Researcher: The target is a DUF952 domain-containing protein from Kordiimonas, possibly a single domain of it: MEQSATTVYKILRPSEWEEARANSAYLGSADDIRDGFIHFSTAKQMPGTASKYFTDTDEIYVLAFKPSVFPTEEMKWEKSRGDQLFPHLHGPLDVALAHIEKKLVRPTDKDFDFSDIIGD

The starting nanobody, numbered sequentially along its chain, is: EVQLVESGGGLVQPGGSLRLSCAASGRTSSNNAMAWFRQAPGQEREFVAGIILSSGRTLYADSVRGRFTNSRDNSKNTLYLQMNSLRAEDTAVYYCAAKAKNIFKPVIKVSAYSYWGQGTLVTVSS

Backbone model:
């Protein structure tokens, strides 16, 4: 059974955001290129993703998308860490398709707070 | 088009070192990763080491981690593989490969790579 969510999220470092906004066909972060698809998260998955993979920055950009903006064959739900299904985009990302774009800044050694984004 | 030319192969004793070079030319801006693969007789090509061009991040097969170092000289558009503590099982033809930006496959997979060099033979033998 294919997992469905109303919103999927991409978290970007500042340098990744600069690259993505300069090109309508963003090809992904180093991790995305390594794995062959662009990693997304659900609202529930974002805090875990940020705490595990975004420890090197106090500043991120969070972009929200409806999955329907992507070709059906490119947005796939696949097992990844923790035996959970994660949304993966097997194609380029146009960040202009986001309906929410938010910069988050955390105090050093604190977790990012997603409550303003997820609470909607 | 991208052209890749490997060099630096040869005969070396176990425990020795070699440095392989891969000179890239042509439309190299269309690539987002480069890698070294190797093929021993009767075996399929296997991933050895890779580099993500935008970040400089490197990846290694478990069999070579700690012994091989992948690096790139951006000014010369050249990929290097420093191979230390060589073993007989490292004997193979080593290939340089480049992955185009529009290919959405893992960098450890042979099928992700559209451009290949001709290979350079490395023989580790007493």
């Amino acid at each position: 059974m294919e997992q469905s969510a109303t919103t999927v999220y991409k978290i970007l470092r500042p340098s990744e955001w600069e690259e993505a906004r300069a090109n309508s066909a963003y090809l992904g972060s180093a991790d995305d290129i390594r794995d062959g698809f662009i990693h997304f998260s659900t609202a529930k998955q974002m805090p875990g993703t940020a705490s595990k993979y975004f420890t090197d920055t106090d500043e991120i950009y969070v972009l929200a998308f409806k999955p329907s903006v992507f070709p059906t064959e490119e947005m796939k739900w696949e097992k990844s860490r923790g035996d959970q299904l994660f949304p993966h985009l097997h194609g380029p990302l146009d960040v202009a398709l986001a309906h929410i774009e938010k910069k988050l800044v955390r105090p050093t050694d604190k977790d990012f707070d997603f409550s303003d984004i997820i609470g909607d | 088009e991208v052209q890749l030319v490997e060099s630096g192969g040869g005969l070396v004793q176990p425990g020795g070192s070699l440095r392989l070079s891969c000179a890239a030319s042509g439309r190299t801006s269309s690539n987002n990763a480069m890698a070294w693969f190797r093929q021993a007789p009767g075996q399929e090509r296997e991933f050895v080491a890779g580099i993500i061009l935008s970040s400089g991040r490197t990846l290694y097969a478990d069999s070579v981690r700690g012994r091989f170092t992948n690096s790139r000289d951006n000014s010369k558009n050249t990929l290097y593989l420093q191979m230390n503590s060589l073993r007989a099982e490292d004997t193979a033809v080593y290939y340089c490969a480049a992955k185009a930006k529009n290919i959405f496959k893992p960098v450890i997979k042979v099928s992700a790579y559209s451009y290949w060099g001709q290979g350079t033979l490395v023989t580790v033998s007493s």

All structures and binding effects here are computational predictions, with no experimental measurement behind them.

In what direction, if any, would the binder swaps p.Ile52Ala/p.Val107Tyr move binding?

Modeller: Sharply downward, by prediction. Ile52 in CDR2 rests against the target's helical Ala30 and Ile33. Val107 in CDR3 touches target Ile33 and Arg34 and forms a backbone hydrogen bond with the latter. The variant has no reliable pose. Alanine may leave a gap and tyrosine may crowd the helix, but this trial cannot separate them.

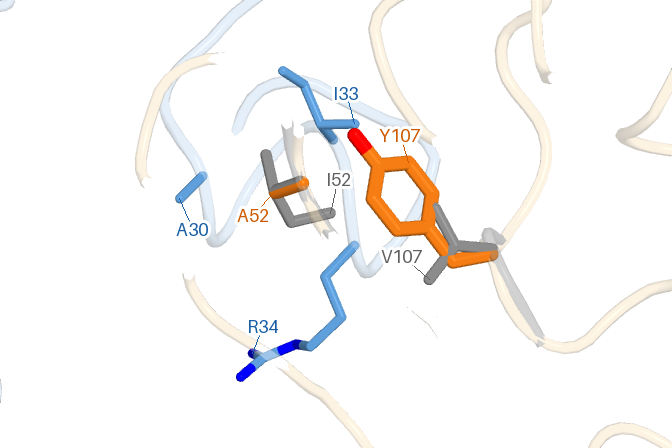
Binder swaps p.Ile52Ala/p.Val107Tyr are overlaid on the parent's pose near target Ala30, Ile33 and Arg34, with old side chains gray, new ones orange and target residues blue. Each close-up shows one of several predicted models, with close polar atoms joined by dashes; a bond that most other predictions lack is treated as absent in the text.

Researcher: Is p.Asn32Gln/p.Leu59Phe likely to gain or lose affinity?

Modeller: It is predicted to lose affinity. Asn32 in CDR1 lies against target Ile33, and Leu59 in CDR2 against target Arg34. Both replacements are larger and may fit less well, but the new pose is too uncertain to blame either.

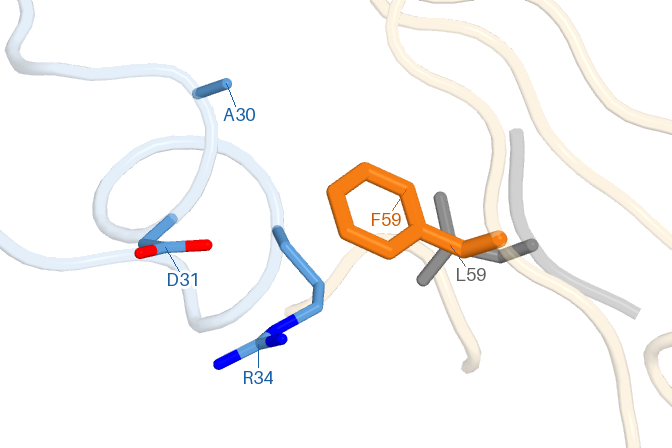
The p.Leu59Phe swap is shown with target Ala30, Asp31 and Arg34.

Researcher: Does p.Leu59Trp/p.Lys99Leu damage the interface?

Modeller: Yes, predicted binding suffers badly. Tryptophan puts a double ring where Leu59 meets target Arg34, while CDR3 loses the charge of Lys99, which has no stable target contact. No convincing pose emerges, and either swap could be responsible.

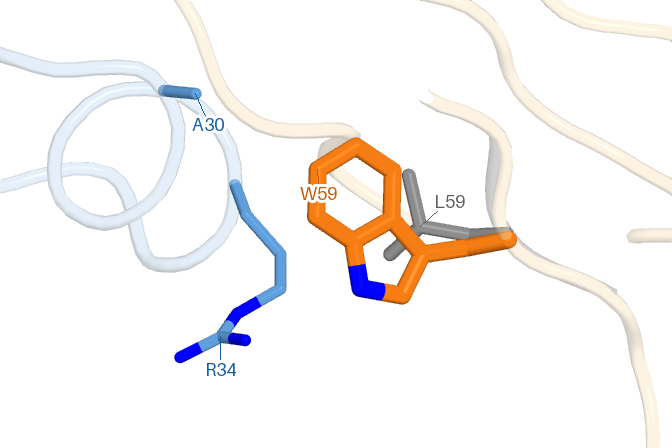
The p.Leu59Trp swap is overlaid on the parent's pose near target Ala30 and Arg34.

Researcher: Which way would p.Lys99Trp alone move binding?

Modeller: Steeply downward in the prediction, with no dependable pose. Lost contacts cannot explain this, since Lys99 holds none steadily. It may instead support the shape of CDR3, which a bulky ring could disturb.

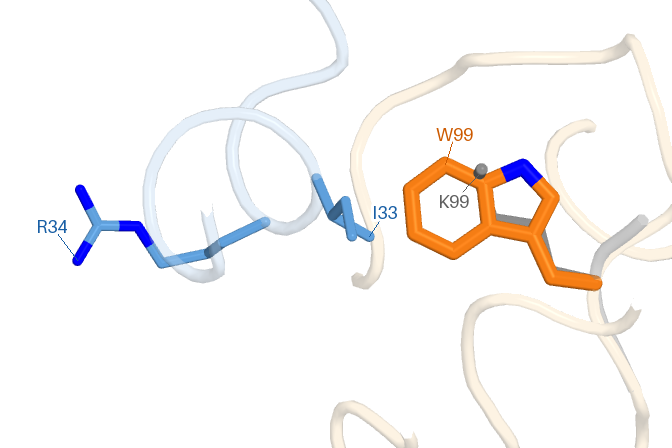
The p.Lys99Trp swap is overlaid on the parent's pose near target Ile33 and Arg34.

Researcher: Should p.Lys99Arg gain or lose affinity?

Modeller: It is expected to lose a great deal, and its placement is uncertain. Arginine keeps the positive charge, so charge alone seems insufficient. Lysine's slimmer tip may fit the base of the loop better.

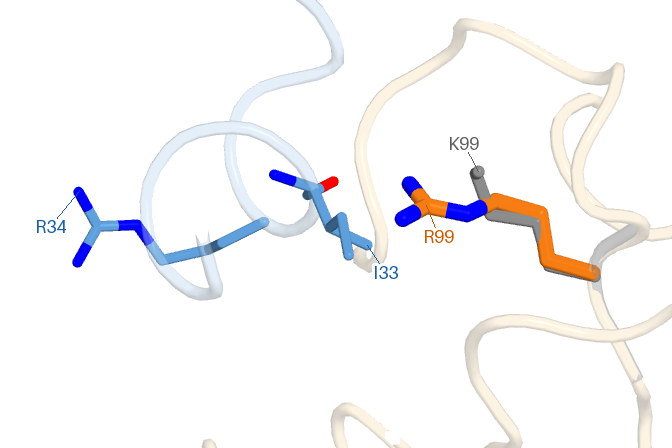
The p.Lys99Arg swap is overlaid on the parent's pose near target Ile33 and Arg34.

Researcher: Does p.Val107Tyr by itself harm the interface?

Modeller: Yes, modelled binding suffers severely and the pose becomes unreliable, even with Ile52 intact. I infer that compact valine lets the binder's backbone approach target Arg34 for their hydrogen bond, whereas tyrosine needs too much room.

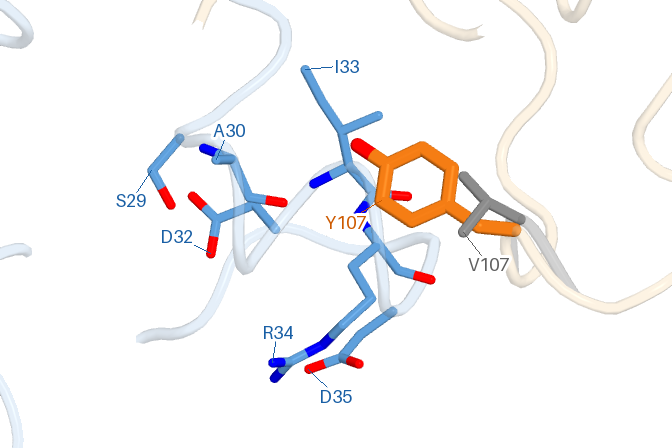
The p.Val107Tyr swap is overlaid on the parent's pose near target Ser29, Ala30 and Asp32 through Asp35.

Researcher: Where would p.Leu59Phe alone take binding?

Modeller: Far downward, by prediction, with no trustworthy pose. Aromatic rings can stack against arginine, but beside target Arg34, leucine's smaller, branched shape apparently fits better.

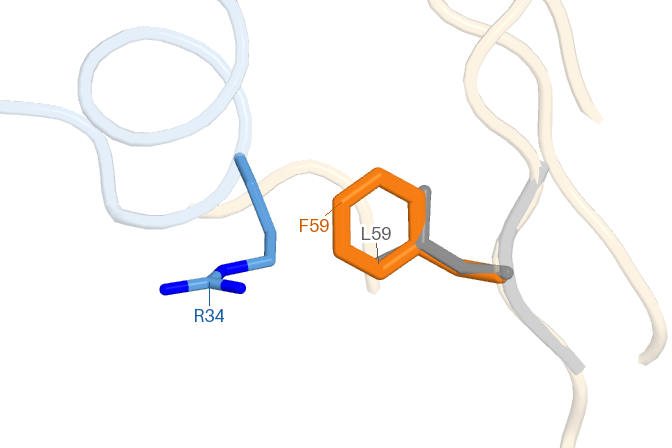
The p.Leu59Phe swap is overlaid on the parent's pose beside target Arg34.

Researcher: Is affinity likely to rise or fall with p.Arg57His?

Modeller: It is predicted to rise. Arg57 in CDR2 forms a salt bridge with target Asp31 but also sits near the positive target Arg34. Histidine, shorter and mostly neutral, makes no steady contact here. Relieving the repulsion may outweigh losing the bridge. This variant becomes the parent sequence.

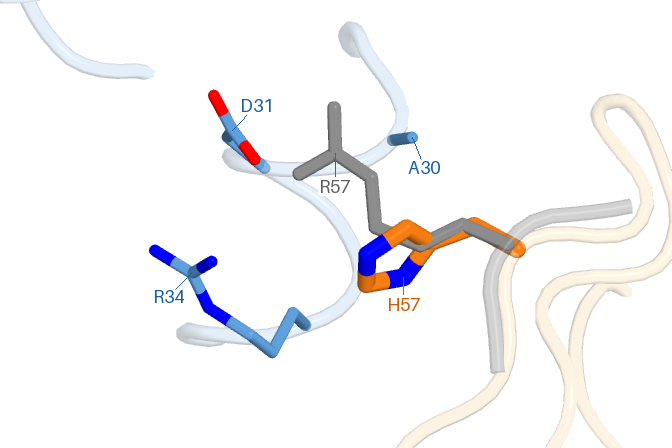
The p.Arg57His swap is shown with target Ala30, Asp31 and Arg34.

Researcher: Would p.Val107Glu damage the interface?

Modeller: Yes, computed binding falls steeply, leaving no credible pose. Glutamate might pair with target Arg34, but it puts a charge where valine packs against target Ile33, close to the acidic Asp35. With the tyrosine result, this suggests a need for something compact and nonpolar.

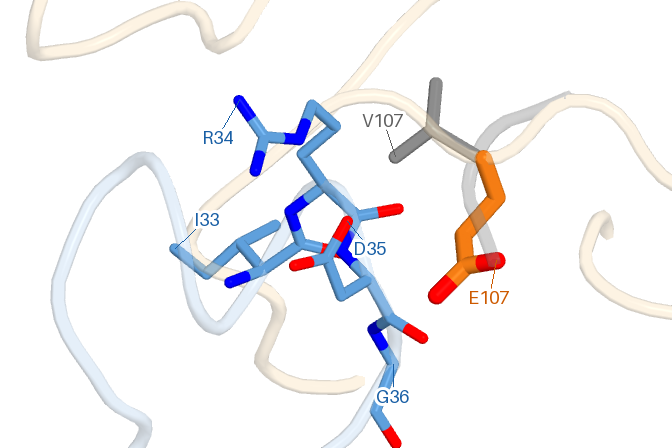
The p.Val107Glu swap is overlaid on the parent's pose near target Ile33, Arg34, Asp35 and Gly36.

Researcher: In what direction would p.Lys99Arg/p.Lys101Pro shift binding?

Modeller: Strongly downward, as modelled. In this parent, Lys99 grazes target Ile33, and Lys101 in CDR3 lies along Leu27 in a target loop. The variant's pose is unresolved. Proline could remove that packing and constrain the backbone, but p.Lys99Arg was already very unfavorable alone, so proline's share is unknown.

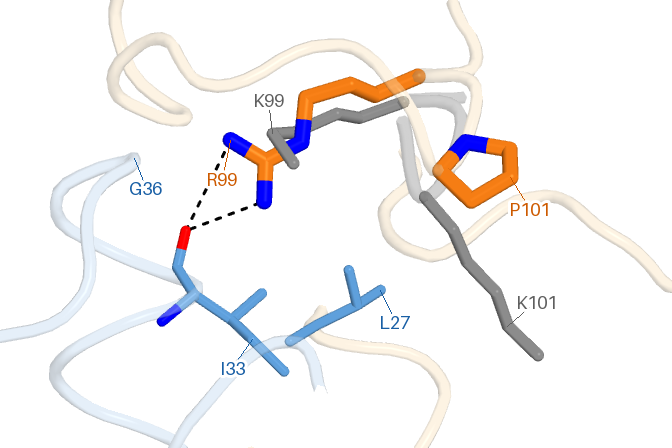
The p.Lys99Arg/p.Lys101Pro swaps are shown with target Leu27, Ile33 and Gly36.

Researcher: Do you expect p.Ser55Glu/p.Ala112Gly to gain or lose affinity?

Modeller: The prediction is a gain, which the contacts do not explain. Ser55 in CDR2 only brushes target Ala30, and the new glutamate lies near target Glu19, a like charge. CDR3 position 112 has no stable target contact before or after. Neither swap can take the credit alone, and both enter the parent sequence.

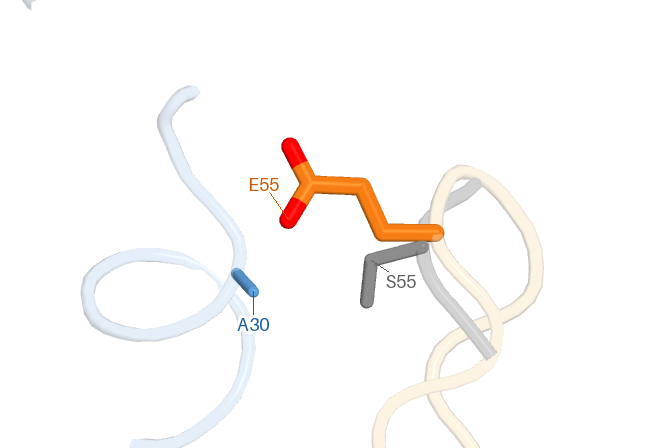
The p.Ser55Glu swap is shown beside target Ala30.

Researcher: Does p.Glu55Asn hurt the interface?

Modeller: No, predicted binding roughly holds. Asparagine removes the like charge near target Glu19 and lightly touches target Ala30. Elsewhere, binder Phe104 gains packing against target Leu27, while binder His57 loses a contact it has with Ala30 in this parent. Negative charge at 55 seems dispensable, but the parent sequence keeps Glu55.

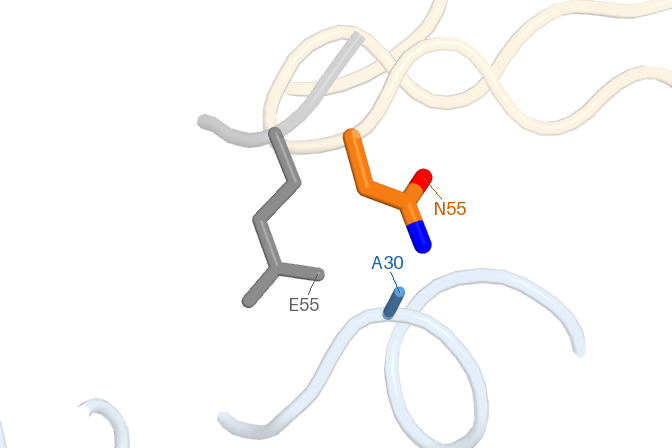
The p.Glu55Asn swap is shown beside target Ala30.

Researcher: How would p.Asn102Gly move binding, if at all?

Modeller: Upward, by prediction. Asn102 in CDR3 has no lasting target contact, whereas glycine just reaches target Leu27, and binder Glu55 now settles against target Ala30. Glycine's backbone freedom may help the loop seat itself. The swap joins the parent sequence.

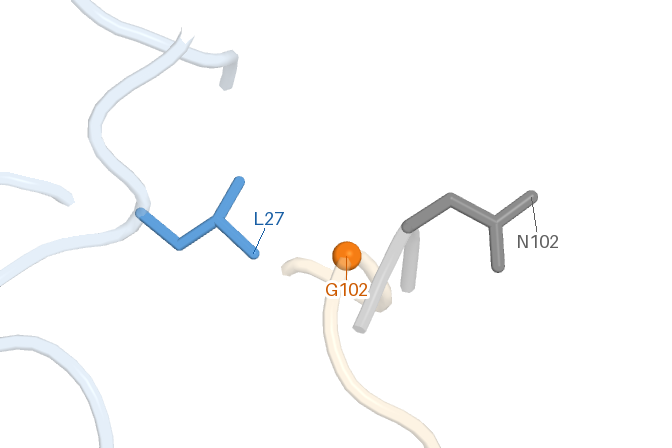
The p.Asn102Gly swap is shown beside target Leu27.

Researcher: Is p.Glu55Ala/p.Tyr113Met likely to gain or lose affinity?

Modeller: It is predicted to lose heavily, with no settled pose. Glu55 packs against target Ala30, though near the like-charged target Glu16. Tyr113 in CDR3 has no steady target contact but may brace the loop. Either loss could matter, and this trial cannot tell which.

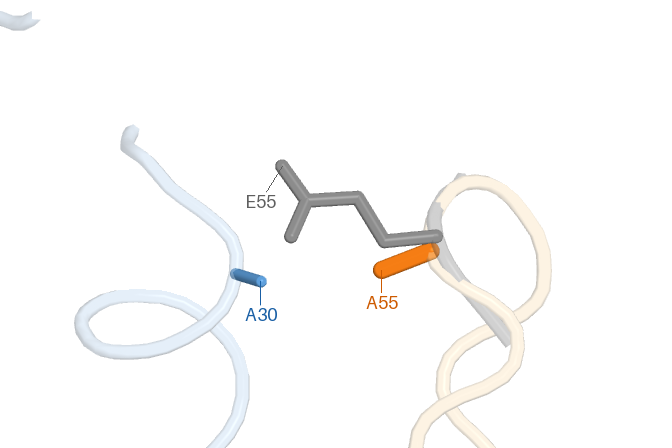
The p.Glu55Ala swap is overlaid on the parent's pose beside target Ala30.

Researcher: Can you tell me whether p.Leu59Ala damages the interface?

Modeller: Yes, modelled binding suffers greatly. Leucine's packing against target Arg34 disappears, and alanine makes no stable contact in its place. Since phenylalanine also fares poorly, the position appears to need an intermediate size.

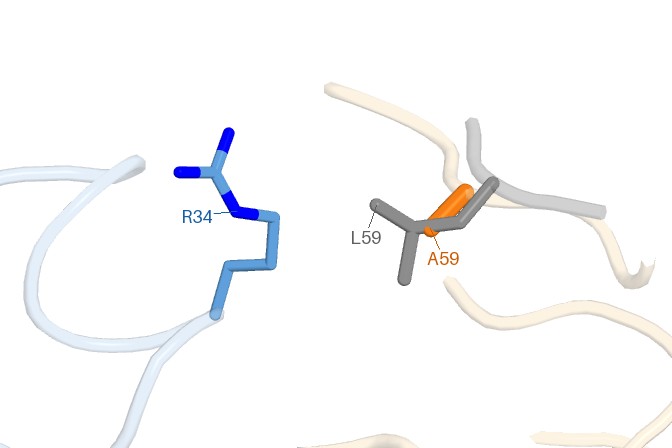
The p.Leu59Ala swap is shown beside target Arg34.

Researcher: Which way would p.Pro106Thr move binding?

Modeller: Sharply downward in the prediction, with no reliable pose. Pro106 in CDR3 sits against target Asp35. Its ring probably also holds the backbone ready for neighboring Val107's hydrogen bond, a restraint threonine would relax.

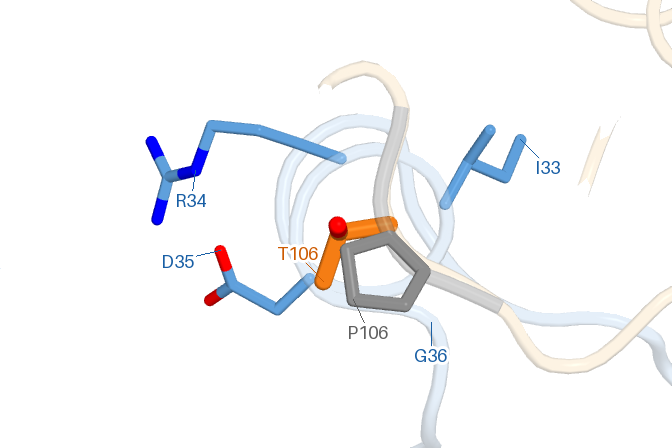
The p.Pro106Thr swap is overlaid on the parent's pose near target Ile33, Arg34, Asp35 and Gly36.

Researcher: Which design comes out best overall?

Modeller: The one carrying p.Ser55Glu/p.Arg57His/p.Asn102Gly/p.Ala112Gly. It is predicted to bind far better than the start, with moderate confidence in its interface. Its sequence is: EVQLVESGGGLVQPGGSLRLSCAASGRTSSNNAMAWFRQAPGQEREFVAGIILSEGHTLYADSVRGRFTNSRDNSKNTLYLQMNSLRAEDTAVYYCAAKAKGIFKPVIKVSGYSYWGQGTLVTVSS

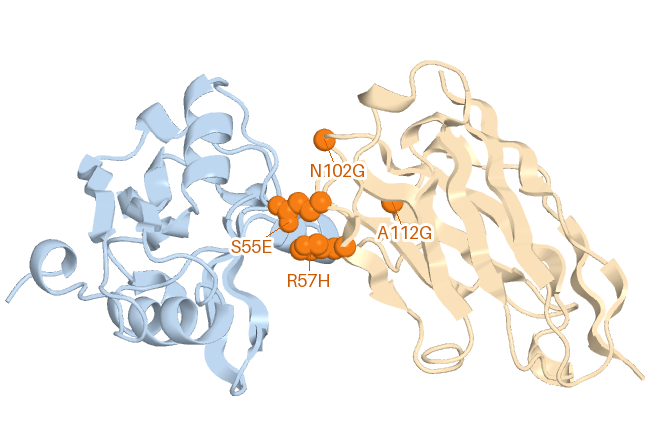
The whole final complex is shown with the target pale blue, the binder pale orange and side chains that differ from the start as orange spheres.

Researcher: What does this target want from a binder?

Modeller: The predictions favor close, mostly nonpolar packing along the target's helical stretch from Ala30 to Asp35. On the binder, that means compact Val107 against Ile33 and Arg34 with its backbone hydrogen bond, rigid Pro106 against Asp35, and medium-sized Leu59 against Arg34. Binder Ile52 covers Ala30, Ile33 and Arg34, and Asn32 adds to the Ile33 contact. On the target's loops, binder Lys101 meets Leu27, and the Phe104 ring covers Gly36, His90, Gly91 and Pro92. These last four binder residues were never changed alone, so their preferences are less certain.

The predictions also favor histidine over arginine at binder position 57, glycine at 102 and lysine at 99. Position 55 accepts glutamate or asparagine, and Gly112 is supported only as part of a pair. They disfavor aromatic rings at 59, 99 or 107, alanine at 59, arginine at 99, glutamate at 107 and threonine at 106.